User: How does a binder grip a surface where oily side chains sit among charged ones? My target is a bacterial DUF559 domain-containing protein, paired with a 65-residue minibinder.

Target: MSRADSDEYYVLDLCDAVIGAPGVRQARFDWLRGDPSAKRPRGSTLPVDGYWPDLGLVVEFQEEQHSEAVELFDRRQTVSGVDRGQQRRIYDARKRALILERGLRLVVIEKAAFTVRSRRIVRDRTRDIAVVREHLGLG

Starting binder: MSLAERATRALMRLERENPIKAYKLLEKLFKDPEFMRAVKKGLEEGEDFDEAARIFFKILDEVLQ

Co-folded model of the target and the binder:
Amino acid sequence: MSRADSDEYYVLDLCDAVIGAPGVRQARFDWLRGDPSAKRPRGSTLPVDGYWPDLGLVVEFQEEQHSEAVELFDRRQTVSGVDRGQQRRIYDARKRALILERGLRLVVIEKAAFTVRSRRIVRDRTRDIAVVREHLGLG
Amino acid sequence: MSLAERATRALMRLERENPIKAYKLLEKLFKDPEFMRAVKKGLEEGEDFDEAARIFFKILDEVLQ
Repeated sequence: MSRADSDEYYVLDLCDAVIGAPGVRQARFDWLRGDPSAKRPRGSTLPVDGYWPDLGLVVEFQEEQHSEAVELFDRRQTVSGVDRGQQRRIYDARKRALILERGLRLVVIEKAAFTVRSRRIVRDRTRDIAVVREHLGLG
Repeated sequence: MSLAERATRALMRLERENPIKAYKLLEKLFKDPEFMRAVKKGLEEGEDFDEAARIFFKILDEVLQ
């Protein structure tokens, strides 16, 4: 519910408008999984933010803190333990690598590509559509 | 700029230029017990990550040939 009002969903909605078709939110692929565990011997599928199958296109929305942190070594991001934060970093990297290996298009849209105040996009659809069009290569 | 900041910038550049090799690098790093120990040591000893960063660059060189 709160995810539908997020900056992520706002940007994905702009992608729908630019593409002219709705993308699948939180799409999962059988070949894109986290690590095996006792409860999940094959690992759980890792969702992508948006997927447009007719274009072979995956869009990932990257929050500002991922692009600014020294996450590899940053003490402040390891409140509960080092291995949890590092697992997320490896899963993000795995996601991008495997999408490209499958011959899909991958577009990463960073929050910083928009006008941001107080960690939120200052929404202006005309301006923001232009940002999305450029990222998608649709002019 | 600290060695850890250089390592982070190098990773960000690799992620942009070759995501497949960036993934390979992170897999090697996070499965390397010497790297993981050096990160934990840096966290416990005042955020000195020079040892971890040196191991990072050693493994980066291996991934790049």

Reply: It has to cover the oily groups while leaving the charges with water or a partner. All structures and outcomes here are computed predictions, not measurements.

User: The first round is L26S, in the binder's second helix, where leucine grazes target R89, I90 and A93. Tell me if it compromises predicted binding.

Reply: Yes, severely. No reliable pose emerges. Such light contacts hardly explain the loss; leucine may support the binder's own fold.

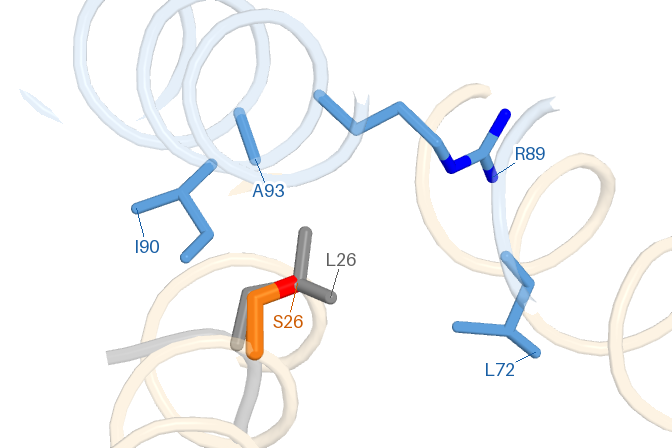
L26S near target L72, R89, I90 and A93, with the old side chain gray, the new orange and target residues blue. These views use one predicted model apiece and draw its polar contacts as dashes; the text counts only contacts that most of the models share.

User: Binder E47 has no lasting target contact, and A53 brushes target F73. Does E47H+A53W improve predicted binding, or is it a liability?

Reply: It's a predicted liability, with the pose uncertain. Tryptophan may crowd F73, but the mutations' effects can't be separated.

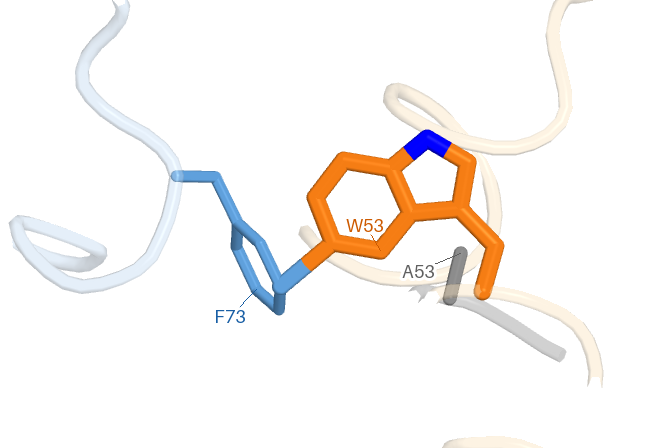
A53W beside target F73.

User: Binder E27, in the second helix, forms a salt bridge with target R94. Evaluate the effect of E27T on modelled affinity.

Reply: Modelled affinity decreases, and the binder's placement is unclear. The likely cause is losing the charge that pairs with R94.

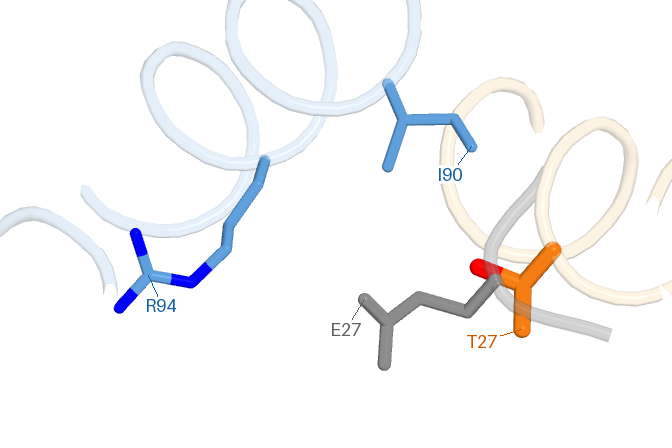
E27T near target I90 and R94.

User: Tell me if E27Q, at that same salt bridge, compromises predicted binding.

Reply: It does, leaving no dependable pose. Glutamine is about glutamate's size but neutral, which suggests the charge itself matters.

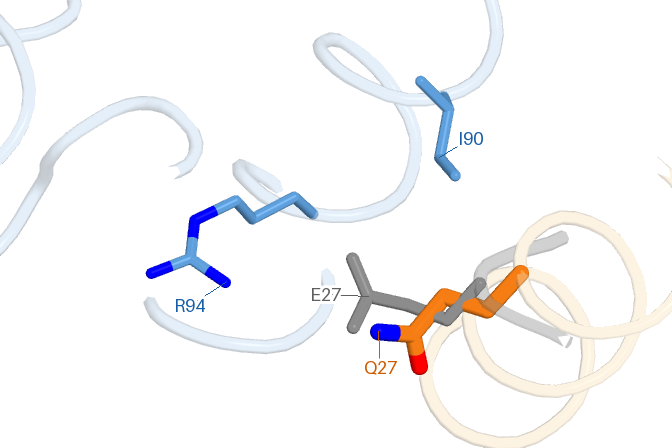
E27Q near target I90 and R94.

User: Binder Y23 lies against target A93, R94 and A97 and hydrogen-bonds to R94. Is Y23I an improvement or a liability?

Reply: A large predicted liability, without a trustworthy pose. Isoleucine probably can't cover this target helix as a broad ring can.

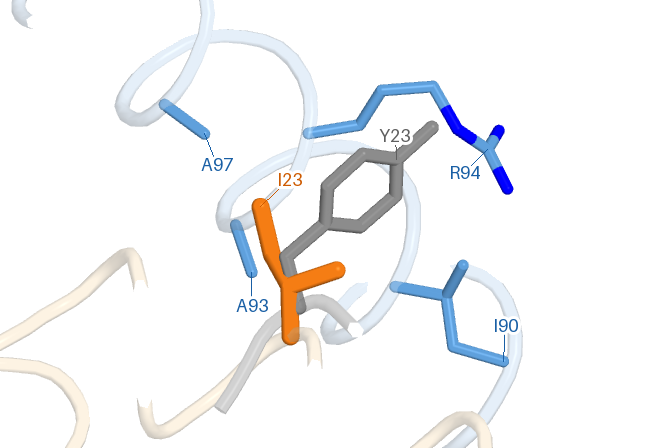
Y23I facing target I90, A93, R94 and A97.

User: Binder L26 skims target R89, I90 and A93, while F30 rests on target L72, Q86 and I90. Evaluate L26M+F30I.

Reply: Predicted affinity falls steeply, and the complex is poorly defined. Both replacements are hydrophobic, so shape may be the problem, though either could be responsible.

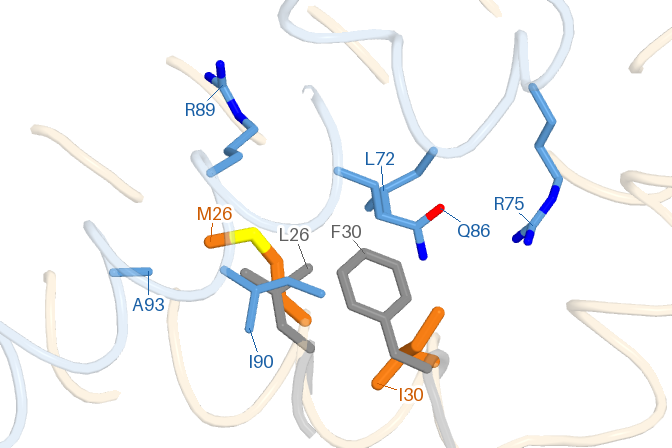
L26M+F30I among target L72, R75, Q86, R89, I90 and A93.

User: Y23I+A53Q replaces the binder's ring over target A93, R94 and A97, and its alanine grazing target F73. Is binding compromised?

Reply: Yes, predicted binding is much weaker, with no clear pose. Y23I alone does similar damage, so this says little about A53Q.

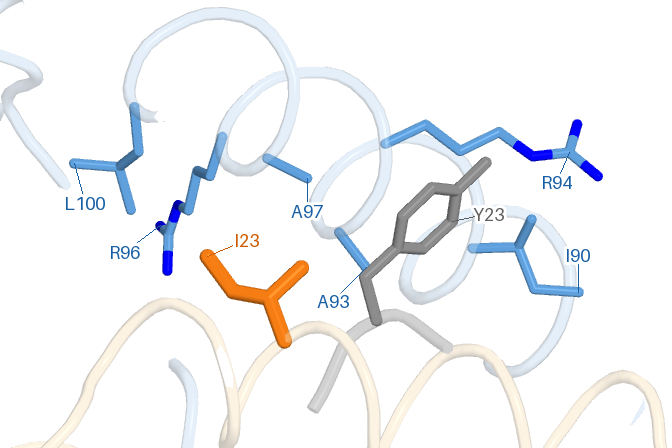
Y23I with target I90, A93, R94, R96, A97 and L100.

User: Does F30M alone, changing the binder's contact with target L72, Q86 and I90, help or hurt?

Reply: Neither; predicted binding is about the same. M30 keeps Q86 and I90 but loses L72, while binder L11, L26 and M36 gain contacts with target R89, I90 and R75, respectively. These shifts may offset one another. The mutation isn't kept.

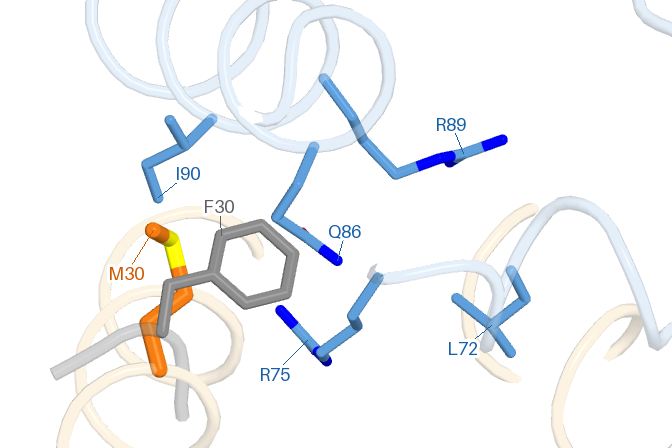
F30M among target L72, R75, Q86, R89 and I90.

User: Evaluate Y23D, at the binder tyrosine covering target A93, R94 and A97.

Reply: Expected affinity drops sharply, and no convincing pose remains. Although R94 is nearby, a short, charged aspartate seems a poor cover for the alanines.

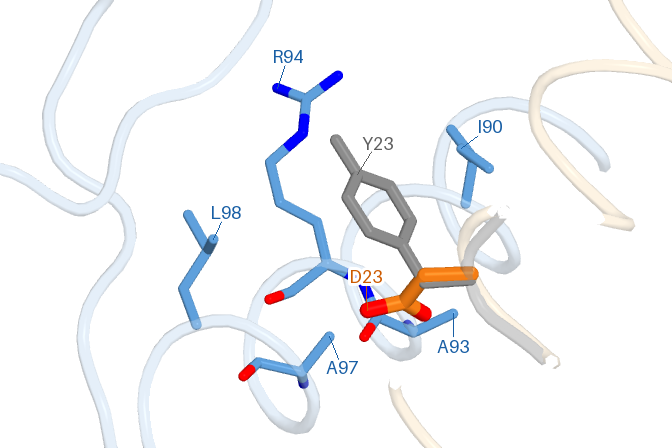
Y23D laid onto the earlier design's pose, with target I90, A93, R94, A97 and L98.

User: Tell me if E27W, replacing the binder's salt-bridge partner for target R94, compromises predicted binding.

Reply: Yes, heavily, and the placement is unreliable. Tryptophan removes the charge and probably adds bulk that is hard to accommodate.

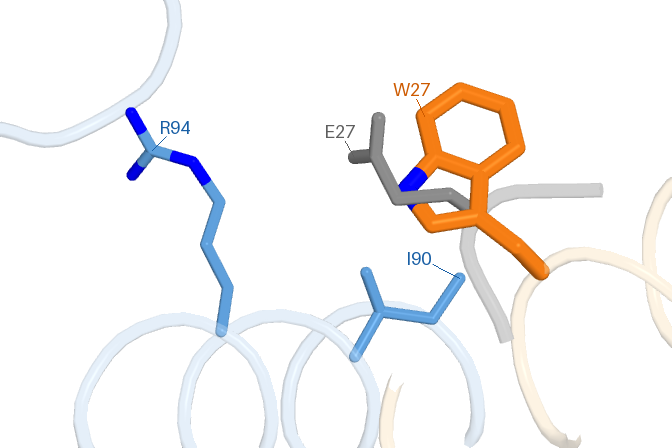
E27W near target I90 and R94.

User: A52, in the binder's fourth helix, touches target F73. Is A52I a gain or a liability?

Reply: Neither; it's predicted to be roughly neutral. I52 still touches F73. Binder F30 and V39 pick up target R89 and V82, and binder K40 pairs with target D83, but binder F35 and F56 lose target F73 and L72. The trade appears even, and the starting binder remains the best design so far.

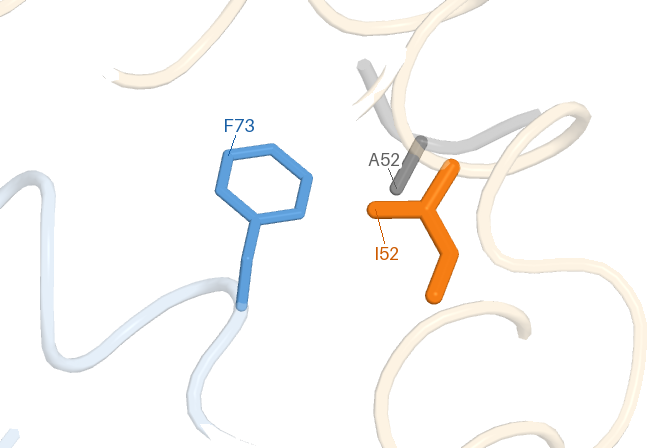
A52I beside target F73.

User: Evaluate F30Y, at the binder ring resting on target L72, Q86 and I90.

Reply: Predicted affinity increases, making this the best design so far. Y30 retains those contacts and adds target R89. Tyrosine probably preserves the aromatic fit while its hydroxyl suits the polar surroundings.

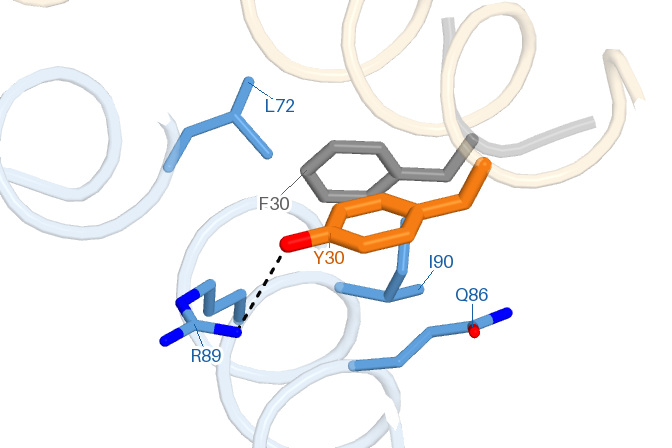
F30Y among target L72, Q86, R89 and I90.

User: With F30Y carried forward, Y23D again replaces the binder ring on target A93, R94 and A97. Does it compromise binding here?

Reply: Yes, the predicted loss is again large, with no settled pose. Binder Y30 apparently can't compensate for the missing ring.

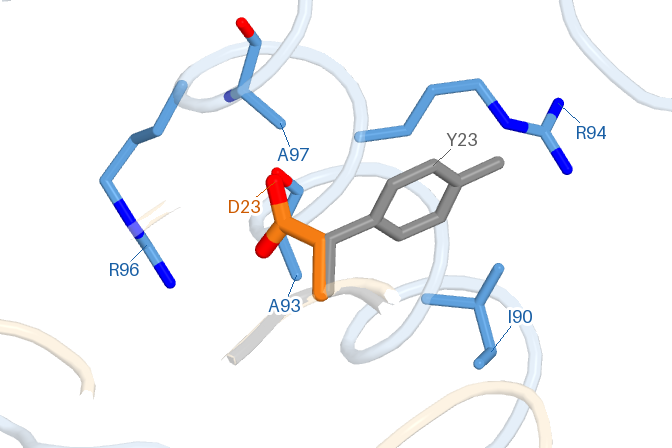
Y23D overlaid on the earlier design's pose, with target I90, A93, R94, R96 and A97.

User: P19, early in the binder's second helix, contacts target L100. Does P19R improve binding, or is it a liability?

Reply: It greatly improves predicted binding and joins F30Y in the best design so far. R19 keeps L100 and hydrogen-bonds to the backbone of target L106, so arginine's long stem and polar tip probably both contribute. Binder M12 gains target A69, and binder I20 loses target A97. Binder Y23 trades target R94, hydrogen bond included, for R96 and L100, suggesting that its packing matters more than that bond.

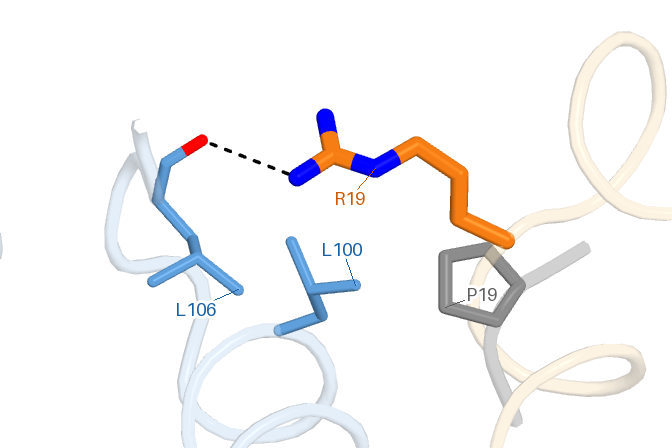
P19R beside target L100 and L106.

User: Binder E27 now leans on target R94 as well as pairing with its charge. Evaluate E27P.

Reply: Computed affinity decreases greatly, with no credible pose. Proline removes the salt bridge and likely distorts the helix too.

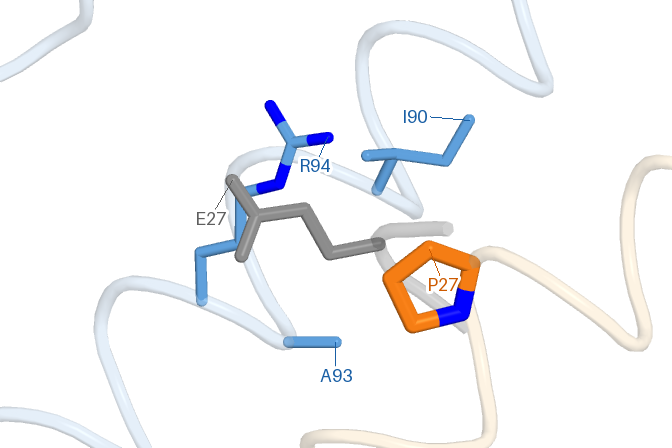
E27P near target I90, A93 and R94.

User: Binder L11 touches target A69, and F49, in a binder loop, meets target F73. Tell me if L11V+F49D compromises predicted binding.

Reply: Yes, badly, and the arrangement becomes uncertain. A charge beside F73 is a plausible cause, but the shorter valine may contribute.

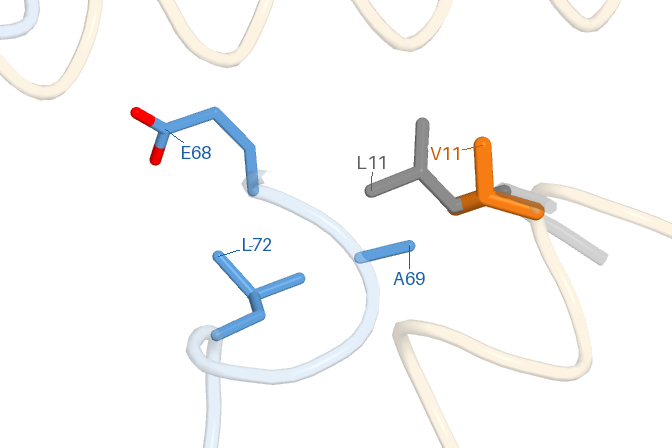
L11V placed on the earlier design's pose, with target E68, A69 and L72.

User: Binder E15, in the first helix, grazes target A69, and V39, in the third, brushes target F73. Does E15K+V39R help or hurt?

Reply: It improves predicted binding, and both mutations are kept. K15 forms a salt bridge with target E68. R39 lies against target L72 and V82 and hydrogen-bonds to target Q77 and the backbones of E71 and L72.

Elsewhere, binder T8 bonds to target A69's backbone, and the backbones of binder G42 and E47 bond to target R75. Binder Y30 loses a hydrogen bond to target E68, and binder A52 leaves F73. Charge matching and the added hydrogen bonds could both help, but neither mutation can be credited alone.

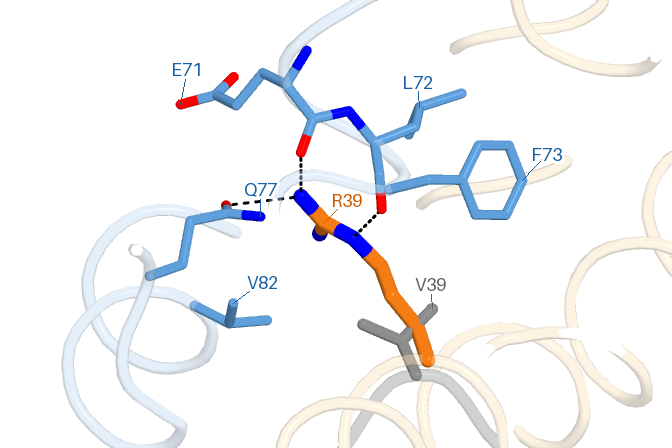
V39R among target E71, L72, F73, Q77 and V82.

User: Which design is best overall?

Reply: The one carrying E15K+P19R+F30Y+V39R, predicted to bind far better than the start, with a confidently modelled interface.

Final binder: MSLAERATRALMRLKRENRIKAYKLLEKLYKDPEFMRARKKGLEEGEDFDEAARIFFKILDEVLQ

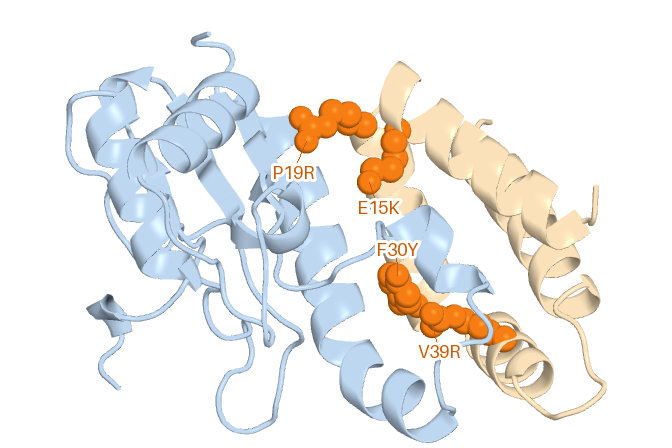
The final complex, with the target pale blue, the binder pale orange and the side chains of E15K+P19R+F30Y+V39R as orange spheres.

User: What does this target want from a binder?

Reply: The predictions favor a binder whose second helix carries tyrosine at 23 over target A93, R96, A97 and L100, glutamate at 27 against target R94, and tyrosine at 30 over target L72, R89 and I90. They also favor keeping leucine at 26. Target F73 is surrounded by binder A4, A7, F35, F49 and F56, a hydrophobic cluster whose members no round tests individually.

Around this core, the predictions favor long, positive side chains with partners in reach: arginine at 19 for target L106's backbone and, as a pair, lysine at 15 for target E68 with arginine at 39 for target Q77 and nearby backbone.

They disfavor removing the ring at binder position 23, the charge at 27 or the hydrophobic bulk at 26, as well as the combinations E47H+A53W, L26M+F30I and L11V+F49D. Methionine at 30 and isoleucine at 52 are tolerated but bring no predicted gain.